# Fitting a minibinder to a thermonuclease family protein

How does a helix grip a surface built largely of strands? This site, on a thermonuclease family protein from Hyphomicrobiales, mixes greasy valines and aromatic rings with charged side chains and polar backbone. A binder has to cover the nonpolar parts without stranding polar groups away from water.

Target sequence: MLRIALVSLLVLLAQPATARETMPGPVTATVEKVIDGDTLVVRAAVWPGHSVRVSVRLRGIDAPEMKSRCATERAAARRAKEALAALVGKNPVVLTVITGDKYFGRVLADVAASTGMPLAESMLGRKLVRPYRGGRRTAYCR

Starting minibinder, 64 residues: MSPKEELEEVFEEYKEKRSFYIEHGVDEKNLRLLRLLYKQRYKNISRHVDDEELIEEFKEALEE

In silico complex, binder last:
């Protein structure tokens, strides 16, 4: 008498989908260029002696557009860019909560000056940029 | 430099760094950070490149 018990226990559990990769940091980066009041090009130090060039958008803010048709907005954009450049100076910055951007080829991050000063909060406090949490951007010229 | 030549150069940089990191037992968090940053560079450049084989090869390398 041969008893064959076939137990199929294969339950394929769906793994939770992660929306975007987020790296907590901290990651030290040298600033190569200030694009505008909310975007930097940096070299992020991934490993001793190794850096990777990447564009970084400052989380939580929206700067005036450098190429706006509105002269008032263009002037505000230049002020925001110059202020961000002055805040970073020639010093490294620190990136935290680094999130990949699905469509734009940059990262979104919290960015601090080498002193620990949060750059987005400083730009907001100077009234050079507007708060932004995603969605439709508010025009600087009405 | 053309967008294709730039993508080729970035791909070689990625492969060199990834090989170095694996050989030296670099922590998984740093490997994931490396991939995340090169994925953004790939997205930025590849939309200007008209070489399907290069695009797919680099994409596959980023997915391991």
């Amino acid at each position: 008498m041969l008893r064959i018990a076939l137990v199929s226990l294969l339950v394929l559990l769906a793994q939770p989908a992660t929306a975007r990769e987020t790296m907590p940091g901290p990651v030290t980066a040298t600033v190569e260029k200030v694009i505008d009041g909310d975007t930097l090009v940096v070299r992020a130090a991934v490993w001793p002696g190794h850096s990777v060039r990447v564009s970084v958008r400052l989380r939580g803010i929206d700067a005036p557009e450098m190429k706006s048709r509105c002269a008032t907005e263009r002037a505000a954009a230049r002020r925001a860019k110059e202020a961000l450049a002055a805040l970073v100076g020639k010093n490294p910055v620190v990136l935290t909560v680094i999130t990949g951007d699905k469509y734009f080829g940059r990262v979104l991050a919290d960015v601090a000056a080498s002193t620990g000063m949060p750059l987005a909060e400083s730009m907001l406090g100077r009234k050079l940029v507007r708060p932004y949490r995603g969605g439709r951007r508010t025009a600087y010229c009405r | 430099m053309s967008p294709k030549e730039e993508l080729e150069e970035v791909f070689e940089e990625y492969k060199e760094k990834r090989s170095f990191y694996i050989e030296h037992g670099v922590d998984e968090k740093n490997l994931r950070l490396l991939r995340l940053l090169y994925k953004q560079r790939y997205k930025n450049i590849s939309r200007h490149v008209d070489d399907e084989e290069l695009i797919e090869e680099f994409k596959e390398a980023l997915e391991e």

Nothing here is measured in a lab: both the structures and the effects of mutations are computed. Each candidate is made from, and compared with, the working design, meaning the best so far.

## V26F

Binder V26 sits in the loop between helices 1 and 2, against target W47. Does phenylalanine here improve affinity?

Prediction: No, affinity drops sharply.

No reliable binding pose emerges. The ring may be too bulky for the space beside the tryptophan. V26 stays.

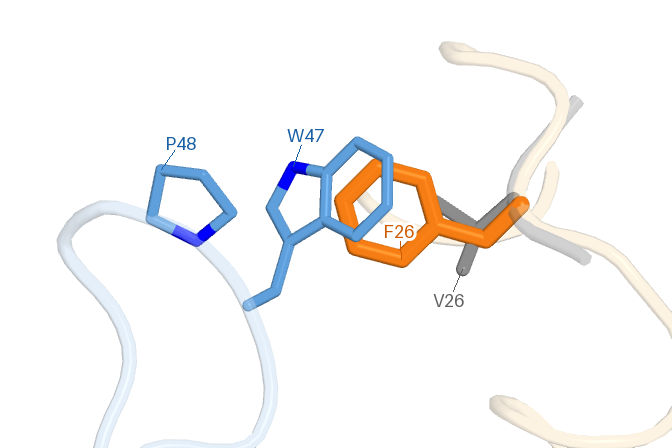
V26F overlaid on the earlier pose near target W47 and P48, with the old side chain gray, the new one orange and target residues blue. Only one of the repeated predictions is pictured each time, with dashes for its possible hydrogen bonds; the text goes by what most predictions agree on, which may be fewer bonds.

## Q40D

On helix 2, Q40 rests against target G100, G105 and R106 and hydrogen-bonds to the backbone of target D101. Is Q40D a gain, a loss or a wash?

Prediction: A large loss.

This candidate cannot be placed with confidence. Aspartate is shorter, charged and unable to donate a side-chain hydrogen bond, probably a poor match for this stretch of backbone.

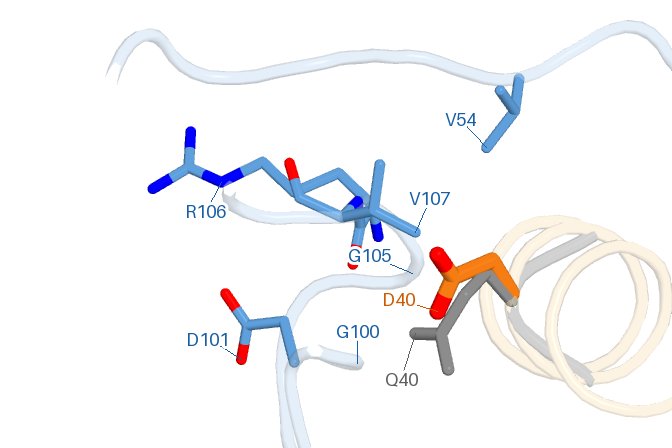
Q40D overlaid on the earlier pose near target G100, D101, G105 and R106.

## Y21F

Y21, on helix 1, contacts target V46, W47 and H50, with a hydrogen bond to the histidine. True or false: Y21F weakens binding?

Prediction: False, binding strengthens.

F21 keeps target V46 and W47 but lets go of H50, as does binder K17. Binder L36 shifts from target E21 to I98, and binder N44 meets target G105. This greasy patch may prefer a ring with no hydroxyl to strip of water. Y21F joins the working design.

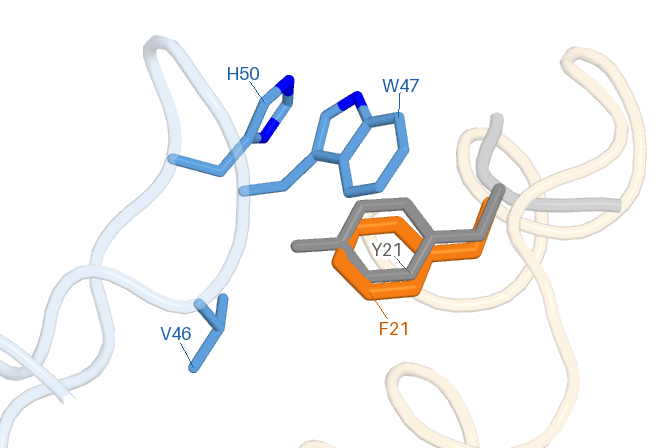
Y21F beside target V46, W47 and H50.

## N44G

N44, on helix 2, now lies against target G105. Should N44G strengthen or weaken binding?

Prediction: Strengthen it, by a lot.

G44 only grazes target F104 and G105, but binder Q40 gains a backbone-to-backbone hydrogen bond with G105, and binder K43 settles against F104. Glycine usually destabilizes a helix, yet removing the side chain seems to repay that cost by letting the backbones approach. N44G is carried forward.

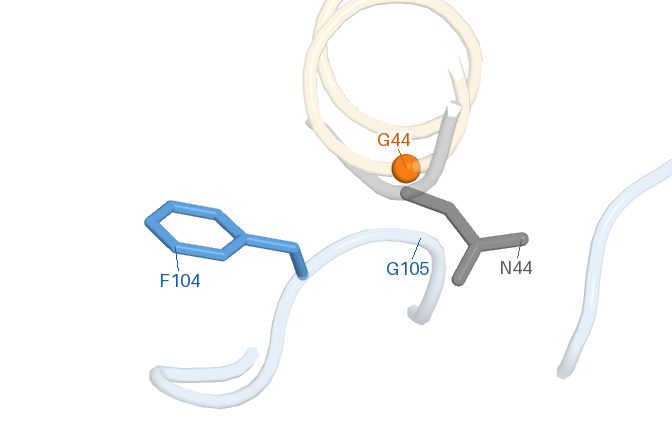
N44G beside target F104 and G105.

## K43G

One position earlier in the helix, K43 leans on target F104. Would K43G bind more weakly or more strongly than the working design?

Prediction: Much more weakly, most likely.

No dependable pose is found. Lysine's long carbon chain can cover an aromatic ring, which glycine cannot, and consecutive glycines may also loosen the helix.

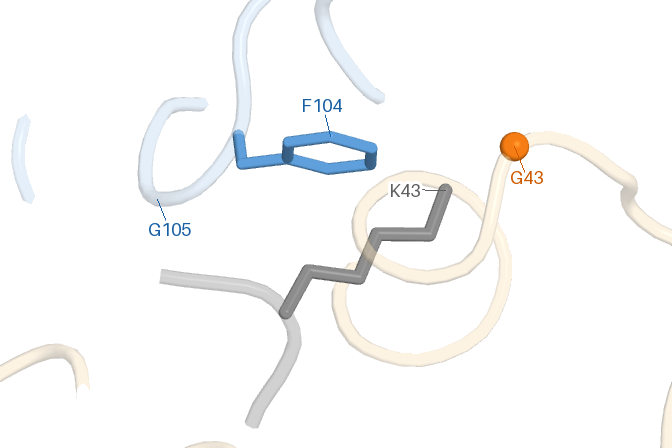
K43G overlaid on the earlier pose near target F104 and G105.

## G44F

Binder G44 makes only glancing contact with target F104 and G105. Does filling the position with phenylalanine improve affinity?

Prediction: No, affinity falls steeply.

F44 makes fuller contact with both residues, but more contact need not mean a better fit. The ring plausibly obstructs the close approach that glycine allows.

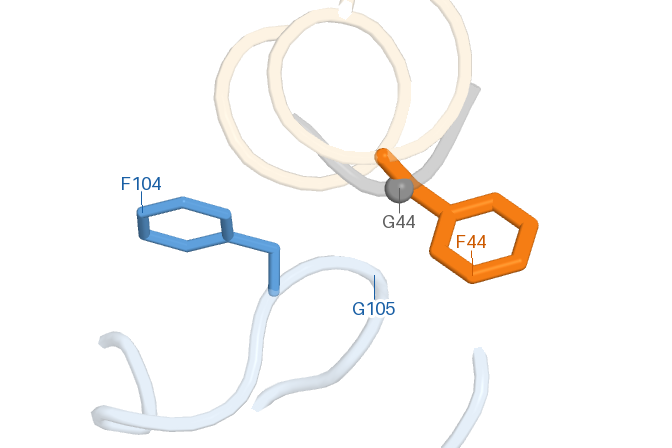
G44F beside target F104 and G105.

## F20V

In the working design, F20 on helix 1 touches target W47 and H50. A quick check on F20V: gain, loss or wash?

Prediction: Loss.

V20 reaches only the histidine, suggesting it is too short to span both rings. Farther away, binder K43 leaves target F104, and binder Q40 trades its hydrogen bond to target G105 for one to the D101 backbone.

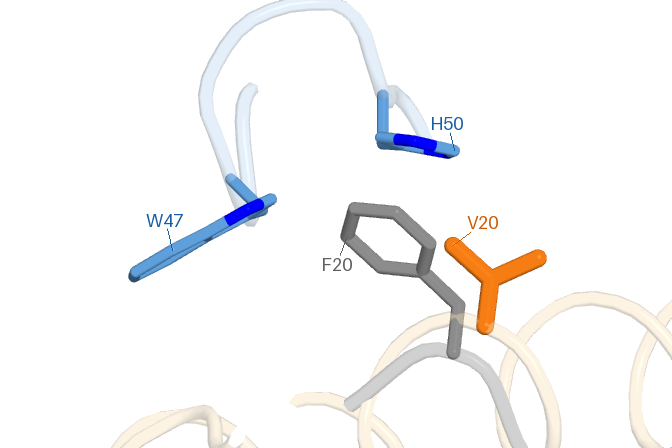
F20V beside target W47 and H50.

## V26I

V26I adds one carbon to the loop valine that touches target W47. True or false: this makes a weaker binder?

Prediction: False; binding hardly shifts.

I26 keeps the same contact. The position apparently accepts a slightly larger branched side chain, though not phenylalanine. The working design keeps valine.

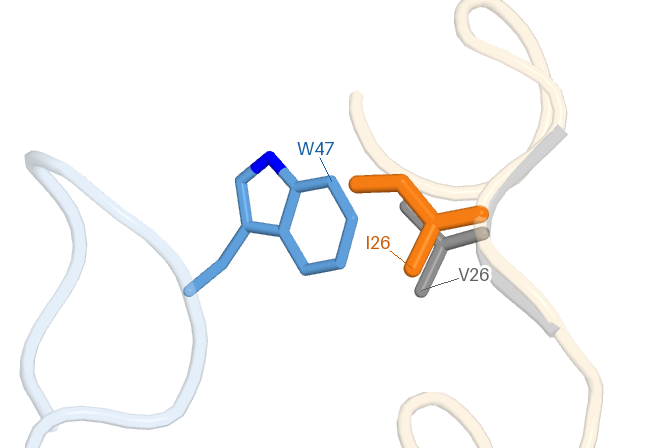
V26I beside target W47.

## R32P

R32, early in helix 2, lies against target M23. Is R32P expected to strengthen or weaken binding?

Prediction: Weaken it greatly.

P32 still touches the methionine, so the contacts do not explain the drop. Proline lacks the backbone NH that a helix uses for hydrogen bonding and may distort this one.

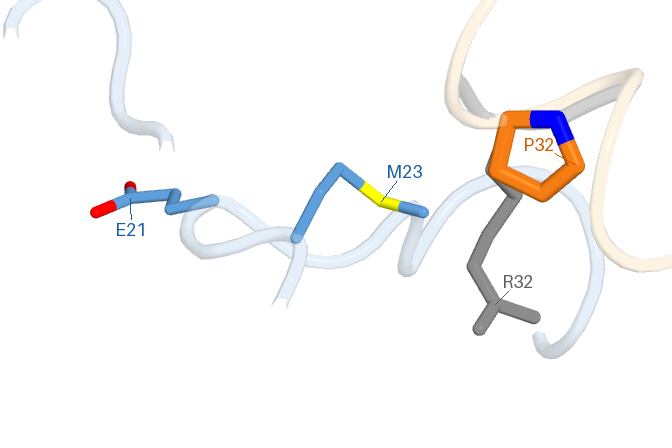
R32P near target E21 and M23.

## Q40L

Binder Q40 now contacts target G100, G105, R106 and V107, its backbone hydrogen-bonded to that of G105. Would Q40L bind more weakly or more strongly?

Prediction: Far more weakly, most likely.

The pose becomes uncertain. Since leucine and aspartate both fare badly, the site probably needs glutamine's combination of reach and a neutral, polar tip.

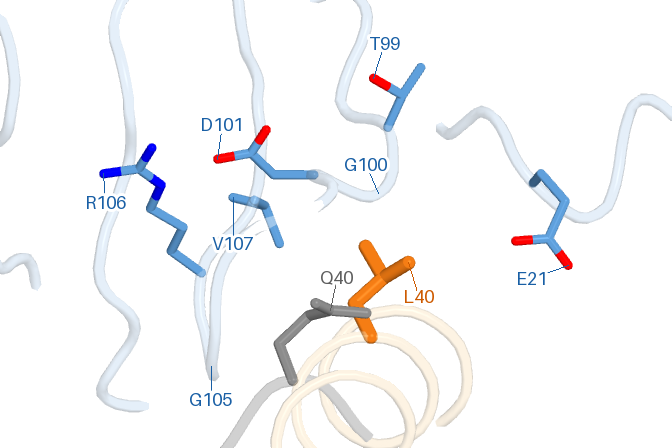
Q40L near target G100, D101, G105, R106 and V107.

## L34H

L34, on helix 2, just brushes target V46 and V52. Does histidine here improve affinity?

Prediction: No, affinity drops a long way.

H34 brushes the same pair, while binder K17 leaves target V52 and ends up near the like-charged target R43. A polar ring may upset the packing that positions the binder's helices, so even a marginal contact residue can matter.

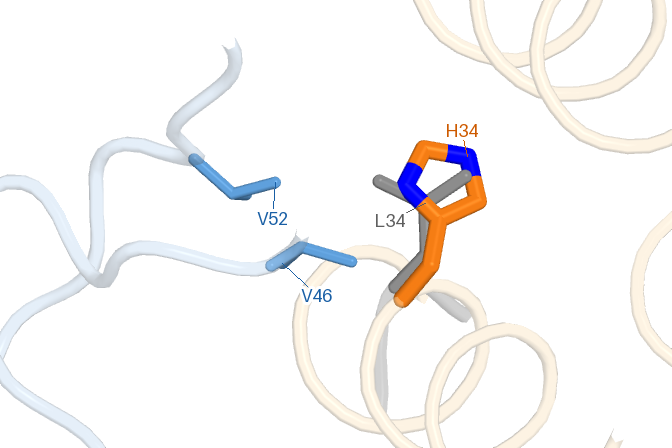
L34H near target V46 and V52.

## G44V

G44V puts a branched side chain where binder glycine skims target F104 and G105. Gain, loss or wash?

Prediction: A heavy loss.

V44 presses on target G105. Binder Q40 loses its G105 hydrogen bond and its contact with target G100, and binder L36 loses target T99. Valine appears to wedge the helix away.

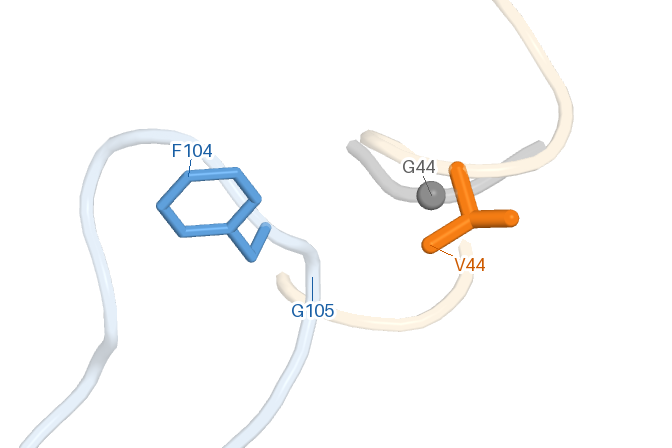
G44V beside target F104 and G105.

## G44S

Serine is a smaller replacement for the same glycine, next to target F104 and G105. True or false: G44S weakens binding?

Prediction: True, it weakens.

S44 scarcely meets target G105, and binder Q40 loses target G100 and V107. The penalty is milder than with valine or phenylalanine, consistent with a spot where even a small side chain intrudes.

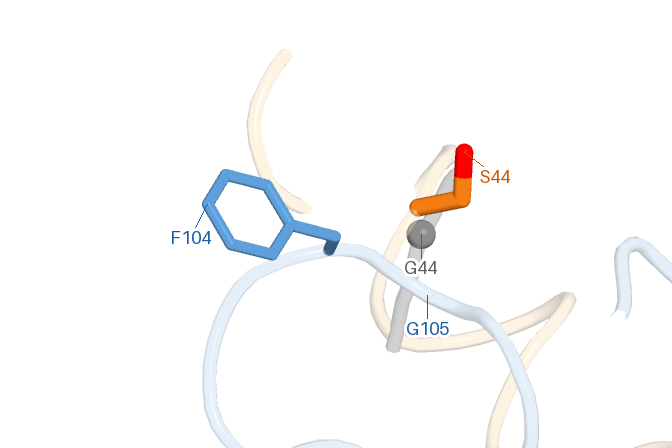
G44S beside target F104 and G105.

## F20H

F20H puts a smaller, polar ring where binder phenylalanine meets target W47 and H50. Should it strengthen or weaken binding?

Prediction: Weaken it.

H20 touches and hydrogen-bonds to target H50 but misses W47. Binder Q40 gains a hydrogen bond to the target D101 backbone, while binder L36 and K43 lose target T99 and F104, respectively. As with F20V, giving up a large nonpolar ring seems costly, and new hydrogen bonds do not compensate.

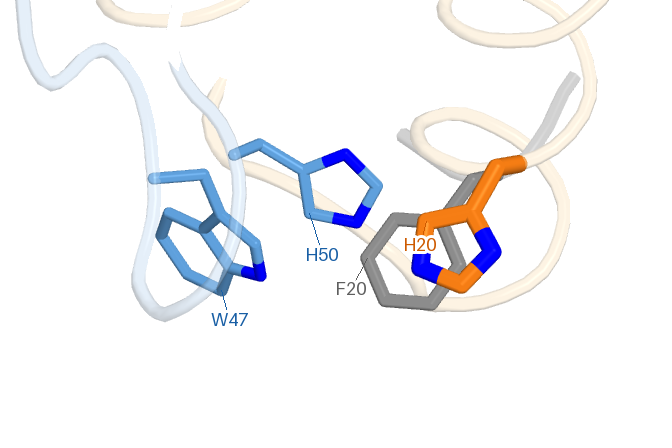
F20H beside target W47 and H50.

## D27P

D27, in the binder's loop, has no lasting contact with the target. Would D27P bind more weakly or more strongly?

Prediction: More strongly, most likely.

P27 rests on target W47, and binder N30 gains a hydrogen bond to the target V46 backbone, although binder L36 loses target T99. Proline probably offers the tryptophan a nonpolar face while stiffening the loop. D27P enters the working design.

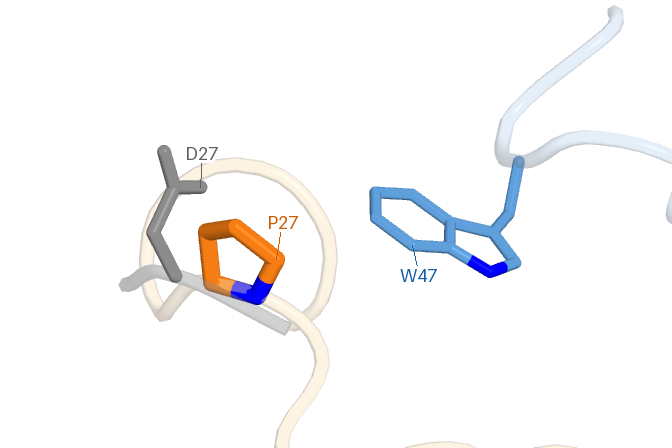
D27P beside target W47.

## L37V

L37, midway along helix 2, sits on target V52 and V54. Does shortening it to valine improve affinity?

Prediction: No, affinity falls sharply.

V37 keeps both contacts, but binder Y38 loses target V52. Binder K29, R32 and L36 pick up target M23, the T22 backbone and T99, respectively. The shorter, less helix-friendly residue may tilt the binder into a poorer fit.

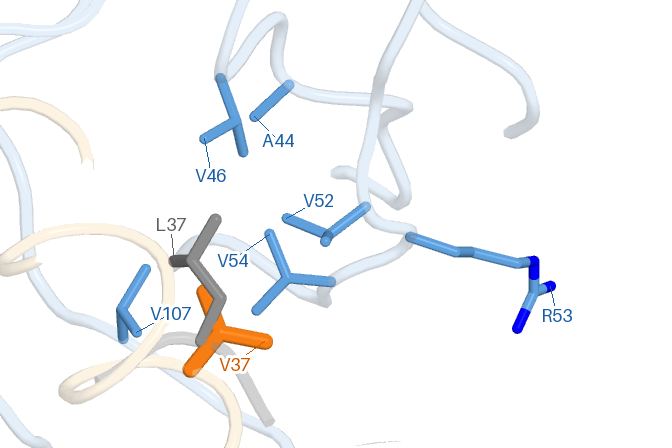
L37V near target V46, V52, V54 and V107.

## R47V

Binder R47, on helix 2, hydrogen-bonds to the backbone of target Y103. Is R47V a gain, a loss or a wash?

Prediction: A wash.

V47 makes no consistent target contact. The lost bond is presumably worth little because water can replace it. Arginine stays.

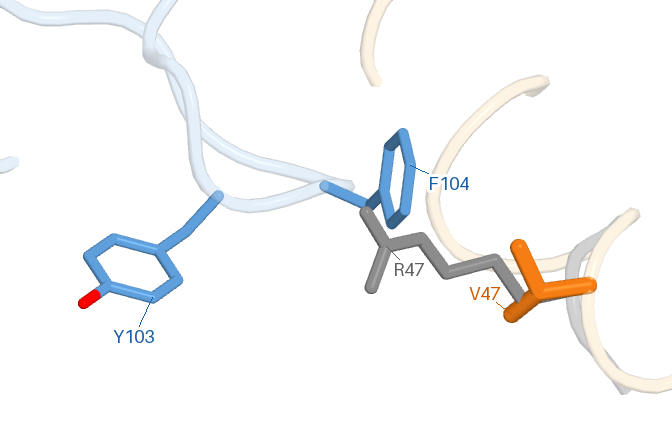
R47V near target Y103 and F104.

## N30Y

N30, near the start of helix 2, touches target W47 and hydrogen-bonds to the target V46 backbone. True or false: N30Y weakens binding?

Prediction: False; binding stays about level.

Y30 loses the hydrogen bond but remains against the tryptophan, where its larger surface may make up the difference. Asparagine stays.

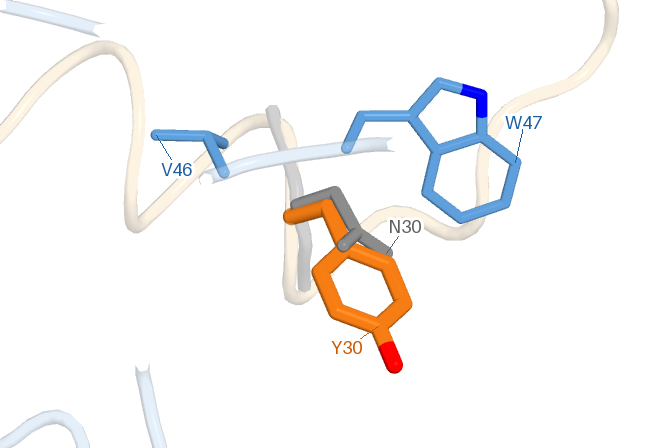
N30Y beside target V46 and W47.

## What this target wants from a binder

The best design of the series carries Y21F, N44G and D27P. It has a confidently modelled interface and is predicted to bind far better than the start.

Final sequence: MSPKEELEEVFEEYKEKRSFFIEHGVPEKNLRLLRLLYKQRYKGISRHVDDEELIEEFKEALEE

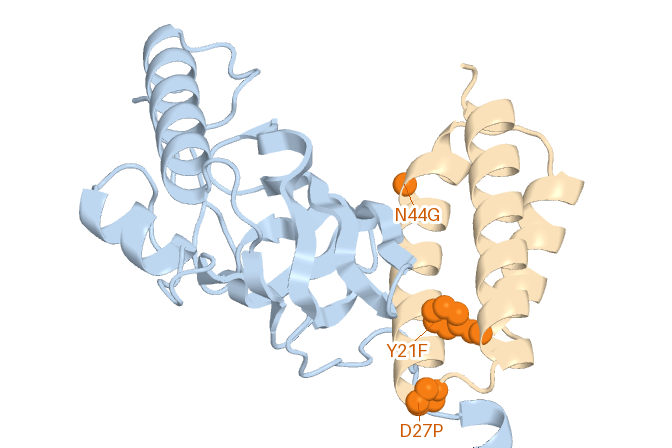
The whole final complex, with the target pale blue, the binder pale orange and side chains that differ from the start as orange spheres.

Around target V46, W47 and H50, the predictions favor nonpolar cover: phenylalanines at binder positions 20 and 21, valine or isoleucine at 26, and proline at 27. Over target V52 and V54 they favor leucine at binder position 37, with another nearby at 34. Binder L33, L36, Y38 and R41 also line the modelled interface, though no candidate tests them.

Along target G100 to V107, the predictions favor a close approach, with glutamine at binder position 40 and glycine at 44. Binder positions 30 and 47 look more forgiving, each giving up a hydrogen bond at little predicted cost.

On the binder, the predictions argue against any side chain at 44, a bulky ring at 26, smaller or more polar replacements at 20, 34 and 37, and aspartate or leucine at 40. Glycine and proline depend on location: they are favored at 44 and 27, respectively, but glycine at 43 and proline at 32 carry large predicted penalties.